Designing a minibinder against the flagellar protein FliJ

A phenylalanine sits in the middle of a helical patch on FliJ from Methylococcales, with leucines and tyrosines nearby and charged side chains along its own helix. This patch is the site for a 74-residue minibinder. All structures described here are predictions, and every change in binding is a computer model's assessment of them, with nothing measured.

Target sequence: MKKSQRIKTIVDIKATQEKNALEVLGAVQRKLQSMQVQVEGLKNYRKEYQDKFDQLGSKGVNVAQLLEFRSFIDKLDKAIIGQEQVLSSMETELKAKRKAWEELHHKTQSLQKVCDSALVAEMKQEAKREQLEQDERASRTGRNNSSGT

Starting binder sequence: MESQEKVIREMLRFIRRQFRRVKSSPDSEPRRPFAAKFEPLLKMLLALGDSDEIKEEARRLYRDIEEFMRRRSQ

Here is the predicted structure of the unmutated complex.
């Protein structure tokens, strides 16, 4: 097996790994974007719920209703804070997945260059071998032709 | 520090308590004030839930509320 063929096998393995890493990166990015939208939805809901409760407060609700409302607002705030912490962790994961893909991309590119160089060298050696064979045949033919004295 | 799963579970319990209060009310008017208040939140909680248990509870609660509103709409 020629050197270029051996290197090509490794390049193909690395290219597959690069493709898989890119798919993982894309999946993490899409999930992060979706969760960002959901967190904004929670924030908007919390604001609307607070506004509606303020309107009810002006209409004379009892203490038990006020306490229950405040307890639920606290739960919404905890959910929002928790989801923001999850988003922060996902941003760190996205950075890690991006770095992993970049490293595979650079390795694949470097190996591809080595593979291309090996192929070019092999093609040049084959062309030289063919030219020398043709030159040797022409020399033998010319020597035979000139020997008729 | 309180886990996100625990917080979501507590929010679902709160919504179910409010639903039980509405169900026991002798009110036959064709309105959906409860649904307008809590359905958007339930949809968000369903999307945010990580465990199959929480997602199934959110789905059950949503279906129960829709069925109740449908009966009242007659």

That phenylalanine is the target's F72. The binder's helix 1 runs along the target stretch from E68 to Q83, while its helix 2 lies against target Q38, G41, L42, Y45 and Y49 and also reaches F72. Each step makes one mutation in the parent, meaning the best design so far, and is judged against that parent.

We begin with Q18M in helix 1, where the binder's glutamine donates a hydrogen bond to target E68. Predicted binding is reduced, and the model cannot place the variant on the target with confidence. Methionine has no donor to offer a carboxylate, so the likely cost is a polar partnership at this end of the interface.

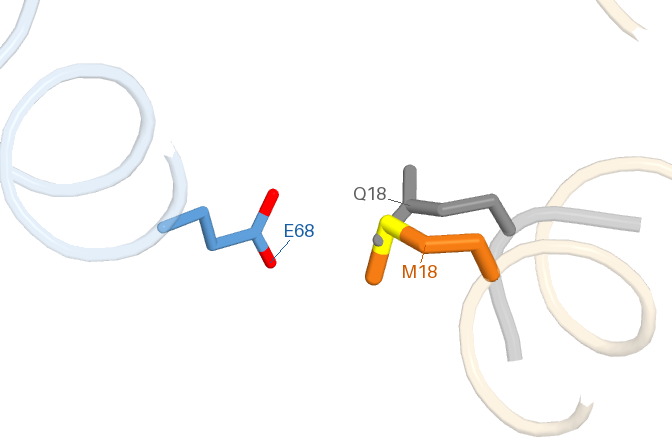
Q18M near target E68, with the old side chain in gray, the new one in orange and target residues in blue, as in the other close-ups. The close-ups each come from a single predicted structure, whose polar contacts are dashed; the description keeps to bonds found in a majority of the models.

One turn back along the helix, F14M replaces a ring that rests against target E68 and F72. The variant outperforms the parent in silico by a wide margin and becomes the new parent. M14 lies against target S71 and F72. Elsewhere, binder I15 now reaches F72, and binder E2 and E10 form salt bridges with target K75. A flexible hydrophobic chain probably fits beside F72 more easily than a rigid ring, letting the whole helix settle.

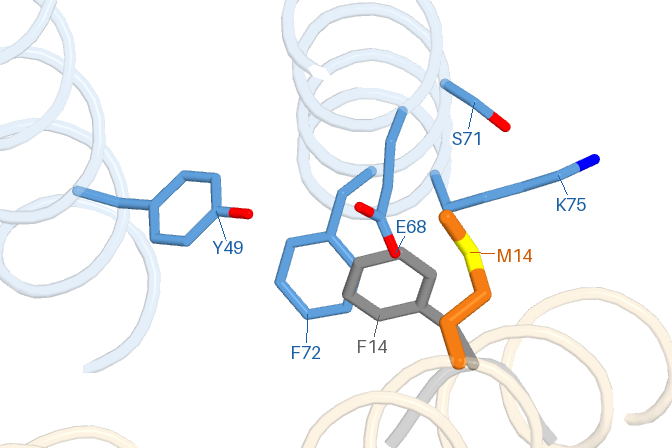
F14M among target Y49, E68, S71, F72 and K75.

M14G then removes the side chain that touches target S71 and F72. Predicted binding is greatly reduced. Glycine only grazes target E68, and although binder Q18 now leans on E68, the salt bridge from binder E2 to target K75 is lost. The position seems to need hydrophobic bulk of a suitable shape. Glycine leaves a gap and also tends to destabilize helices.

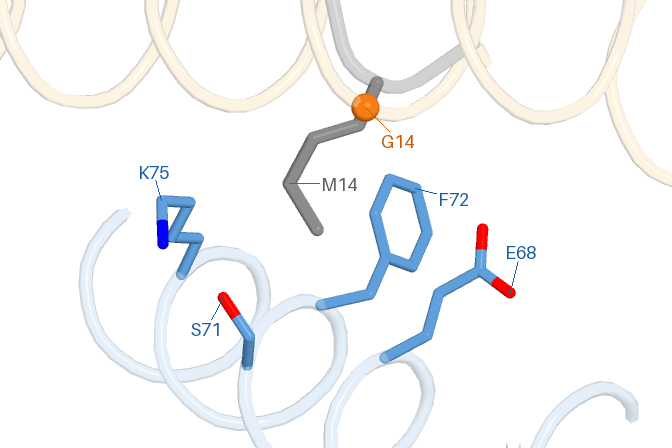
M14G with target E68, S71, F72 and K75.

The next step is V7S, at a helix 1 valine nestled against target K75, K78 and A79. In silico it underperforms badly, and no reliable bound arrangement emerges. Lysine is charged only at its tip, so two lysine stems and an alanine can make a nonpolar cradle. Serine is probably too small and too polar to occupy it.

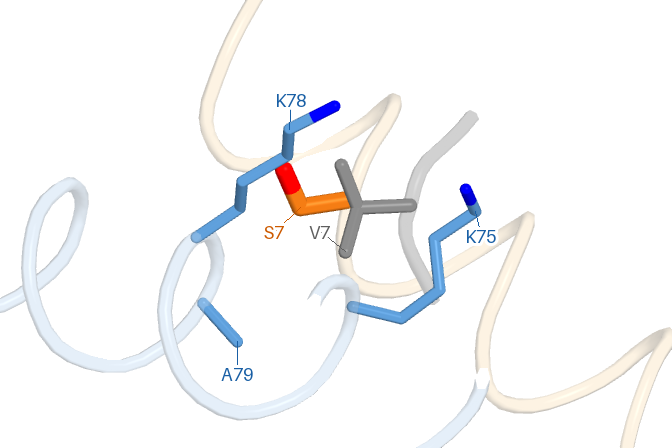
V7S beside target K75, K78 and A79.

M11S makes a similar substitution one turn along, where the binder's methionine contacts target F72, K75 and L76. The result is a large reduction in predicted binding, with the binder's placement left uncertain. A long nonpolar side chain suits the surface formed by F72 and L76, and serine presumably leaves most of it uncovered.

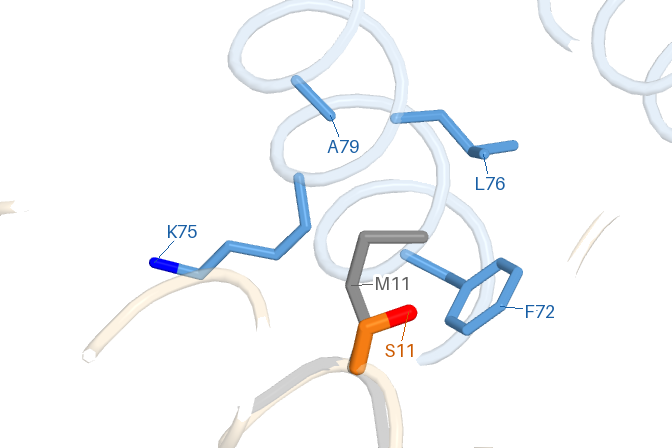
M11S, laid onto the parent's pose, with target F72, K75, L76 and A79.

Farther along helix 1, R21Y exchanges an arginine that forms a salt bridge with target E68. This variant falls far short of the parent in silico, and the model finds no pose it trusts. Tyrosine can donate a hydrogen bond but has no positive charge, which suggests that the charge pairing matters.

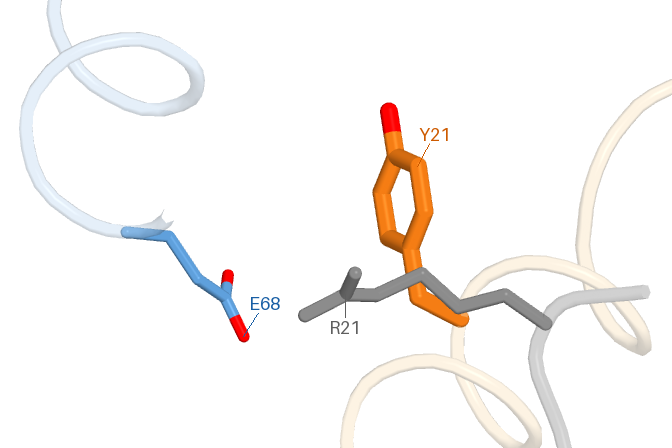
R21Y near target E68.

In helix 2, F38Y adds a hydroxyl to a binder ring that touches target F72. Predicted binding is reduced. The tyrosine still meets F72, but the distant salt bridge between binder E2 and target K75 disappears. The longer side chain may nudge the binder out of position, though the local contacts do not establish a cause.

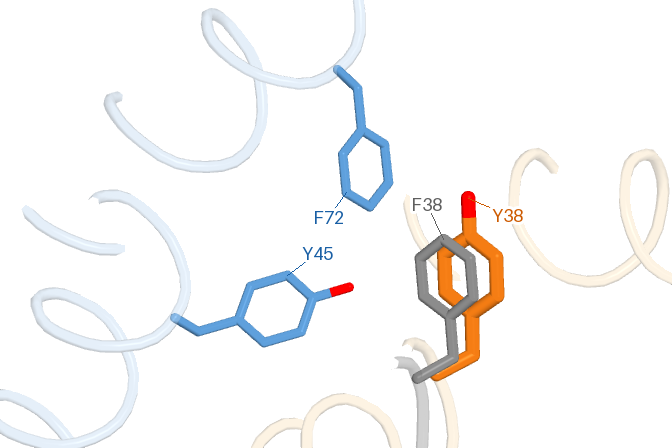
F38Y with target Y45 and F72.

R17F alters a helix 1 arginine that has no consistent contact with the target. It underperforms heavily in silico, and how it would dock is unclear. No lost contact explains this. The arginine might contribute a favorable charge in the neighborhood of target E68, or an exposed phenylalanine might encourage competing arrangements.

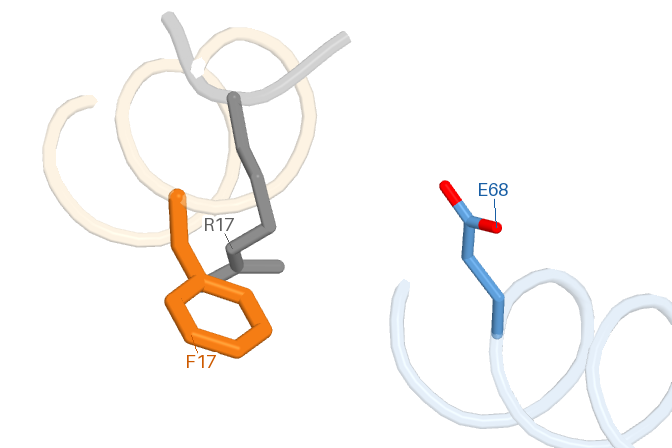
R17F with target E68.

Q18D returns to the binder's glutamine, which in the current parent only brushes target E68. Predicted binding is sharply reduced, and the modelled complex is unreliable. Aspartate puts a negative charge near a glutamate, so repulsion is a reasonable explanation. Taken with Q18M, this suggests that the position prefers a polar side chain able to donate a hydrogen bond.

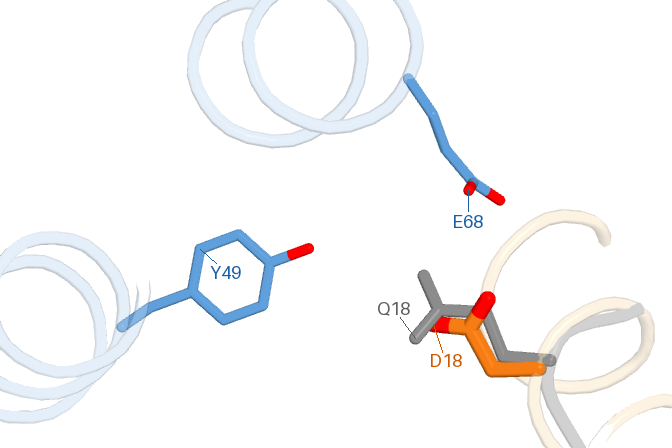
Q18D, laid onto the parent's pose, with target Y49 and E68.

M44I changes a helix 2 methionine lying across target G41, L42 and Y45. Predicted binding is improved, and the mutation is carried forward alongside F14M. Isoleucine keeps the contacts with G41 and L42 and gives up Y45, while binder L41 gains a contact with target L76. Because glycine has no side chain, target G41 leaves a shallow hollow, which a compact, branched residue may fill more snugly than methionine does.

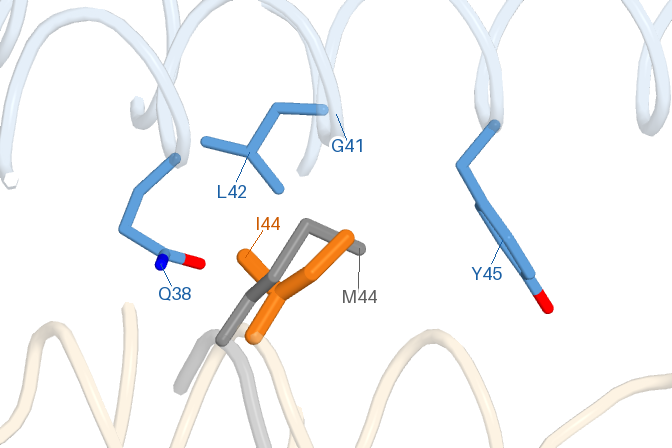
M44I with target Q38, G41, L42 and Y45.

With L12K, a charge replaces a helix 1 leucine that makes no lasting contact with the target. The variant underperforms the parent by a long way in silico, and its binding mode is uncertain. Interface contacts offer no explanation. The leucine may help hold the binder's own helices together, a job lysine would do poorly.

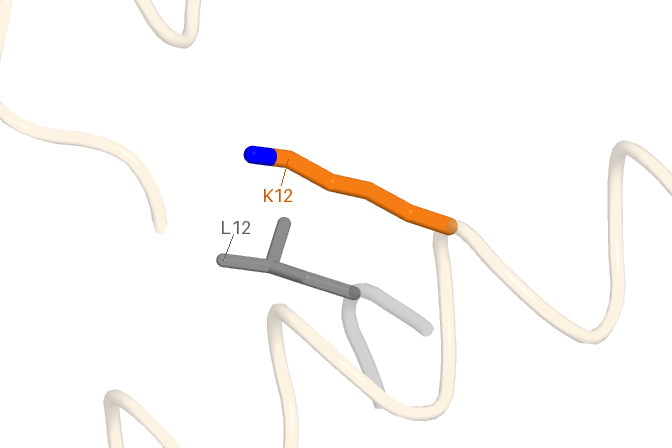
L12K, with no target residue close enough to be drawn.

I44V trims one carbon from the binder side chain resting on target G41 and L42. It underperforms in silico. Valine retains both contacts and even adds target Q38, so touching more residues does not guarantee a better fit. It is probably a little too small to fill the space.

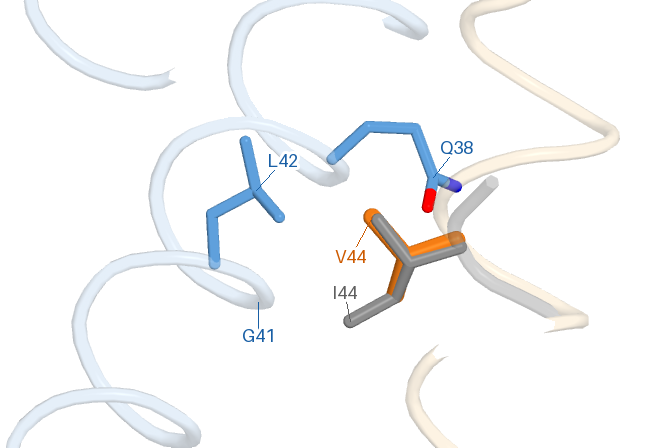
I44V with target Q38, G41 and L42.

A turn farther along helix 2, A47N enlarges an alanine that touches target Q38. Predicted binding is essentially unchanged, so the parent keeps alanine. Asparagine also touches Q38, and binder M11 makes a steadier contact with target F72. This spot at the edge of the interface apparently has room for a small polar group without rewarding it.

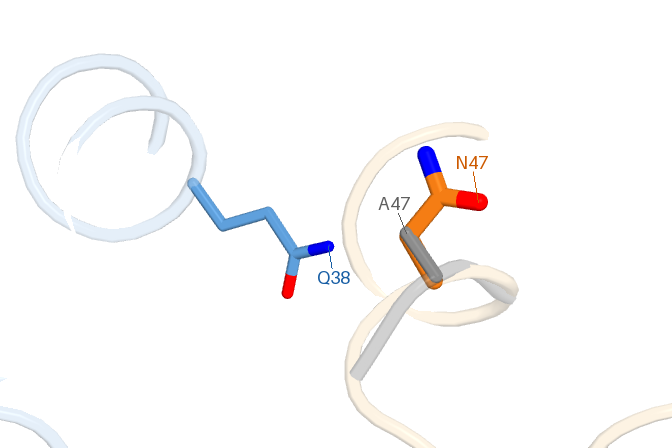
A47N beside target Q38.

I44L moves the branch point of the binder side chain that covers target G41 and L42. The two designs perform about equally in silico, and isoleucine stays. Leucine makes the same contacts, but binder L41 no longer reaches target L76, so that contact is unlikely to account for the earlier gain from M44I. The series points instead to a branched hydrophobic residue larger than valine.

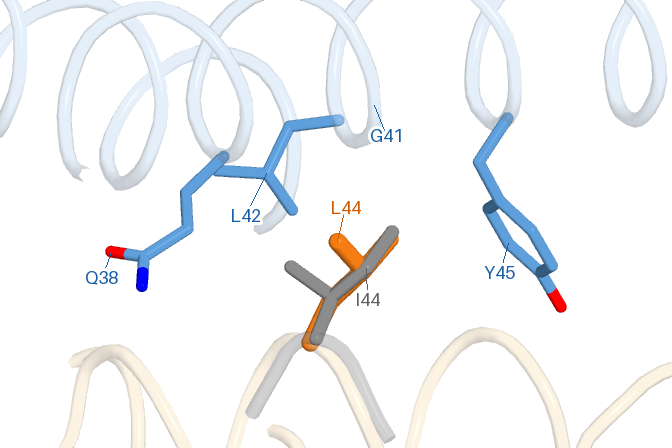
I44L with target Q38, G41, L42 and Y45.

F38H puts a smaller, polar ring in place of the binder phenylalanine next to target F72. There is no clear change in predicted binding, and the mutation is not kept. Histidine preserves the F72 contact and forms a hydrogen bond with target Y45, while binder K37 picks up target K52. These gains may simply offset a smaller nonpolar surface. Since histidine is tolerated, the trouble with tyrosine here is more plausibly length than polarity.

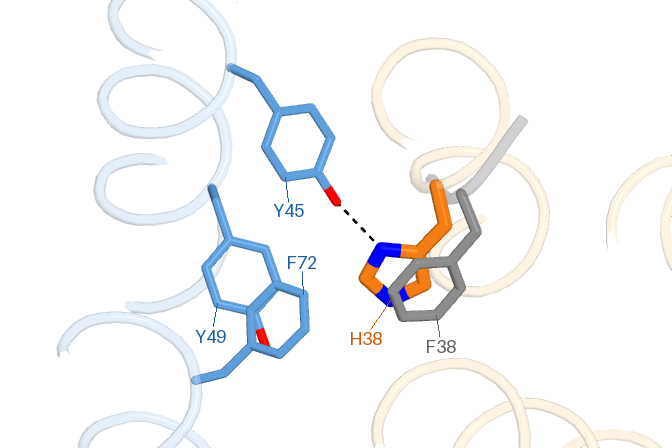
F38H with target Y45, Y49 and F72.

Back in helix 1, I8F replaces an isoleucine that has no regular partner on the target. The variant outperforms the parent in silico and takes its place. The new ring reaches target A79 and Q83. Binder Q4 gains a hydrogen bond to the backbone of target K78, and binder L48 trades target L42 for M35. The larger side chain probably spans a gap that isoleucine could not, extending the covered surface.

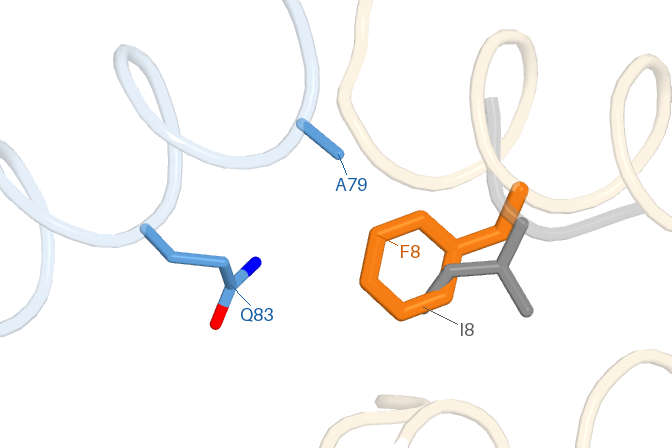
I8F with target A79 and Q83.

P40K substitutes lysine for a helix 2 proline with no steady hold on the target. Predicted binding stays about the same, and the parent is retained. The lysine does form a salt bridge with target E48. Exposed charge pairs often contribute little, because water already solvates both partners well, and that may be the case here.

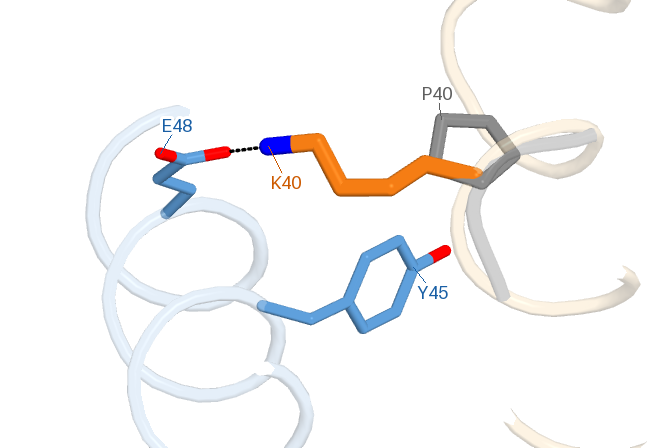
P40K with target Y45 and E48.

The best design overall carries I8F, F14M and M44I. Its predicted binding is greatly improved over the start, with the largest gain coming from F14M, and its interface is modelled with confidence.

Final binder sequence: MESQEKVFREMLRMIRRQFRRVKSSPDSEPRRPFAAKFEPLLKILLALGDSDEIKEEARRLYRDIEEFMRRRSQ

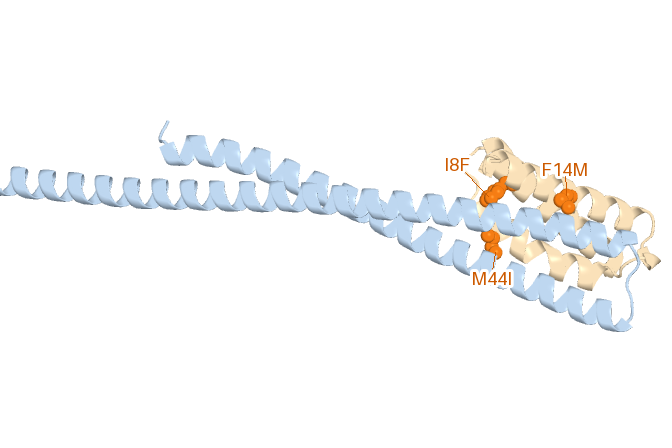
The final complex, with the target in pale blue, the binder in pale orange and the side chains that differ from the start as orange spheres.

For this target, the predictions favor a hydrophobic center built around F72, which binder M11, M14, I15, F38 and L41 surround. Position 11 does well with a long nonpolar chain, and position 14 prefers flexible methionine to either phenylalanine or glycine. Position 38 accepts phenylalanine or histidine but fares worse with tyrosine. Beyond the center, the model favors nonpolar valine at 7 against target K75, K78 and A79, an aromatic ring at 8 over target A79 and Q83, and isoleucine or leucine at 44 over target G41 and L42.

At the rim, the predictions favor a hydrogen bond donor at binder position 18 and a positive charge at 21, both facing target E68. The best design also pairs binder E2 with target K75 and K78, though that residue is not itself varied. Positions 40 and 47 tolerate the polar replacements tried, without predicted benefit. The changes to avoid are shrinking the nonpolar side chains at 7, 11, 14 and 44, placing an acid near target E68, and removing the charge that faces it. Binder L12 and R17 are also best left alone, since replacing either greatly reduces predicted binding even though neither steadily touches the target.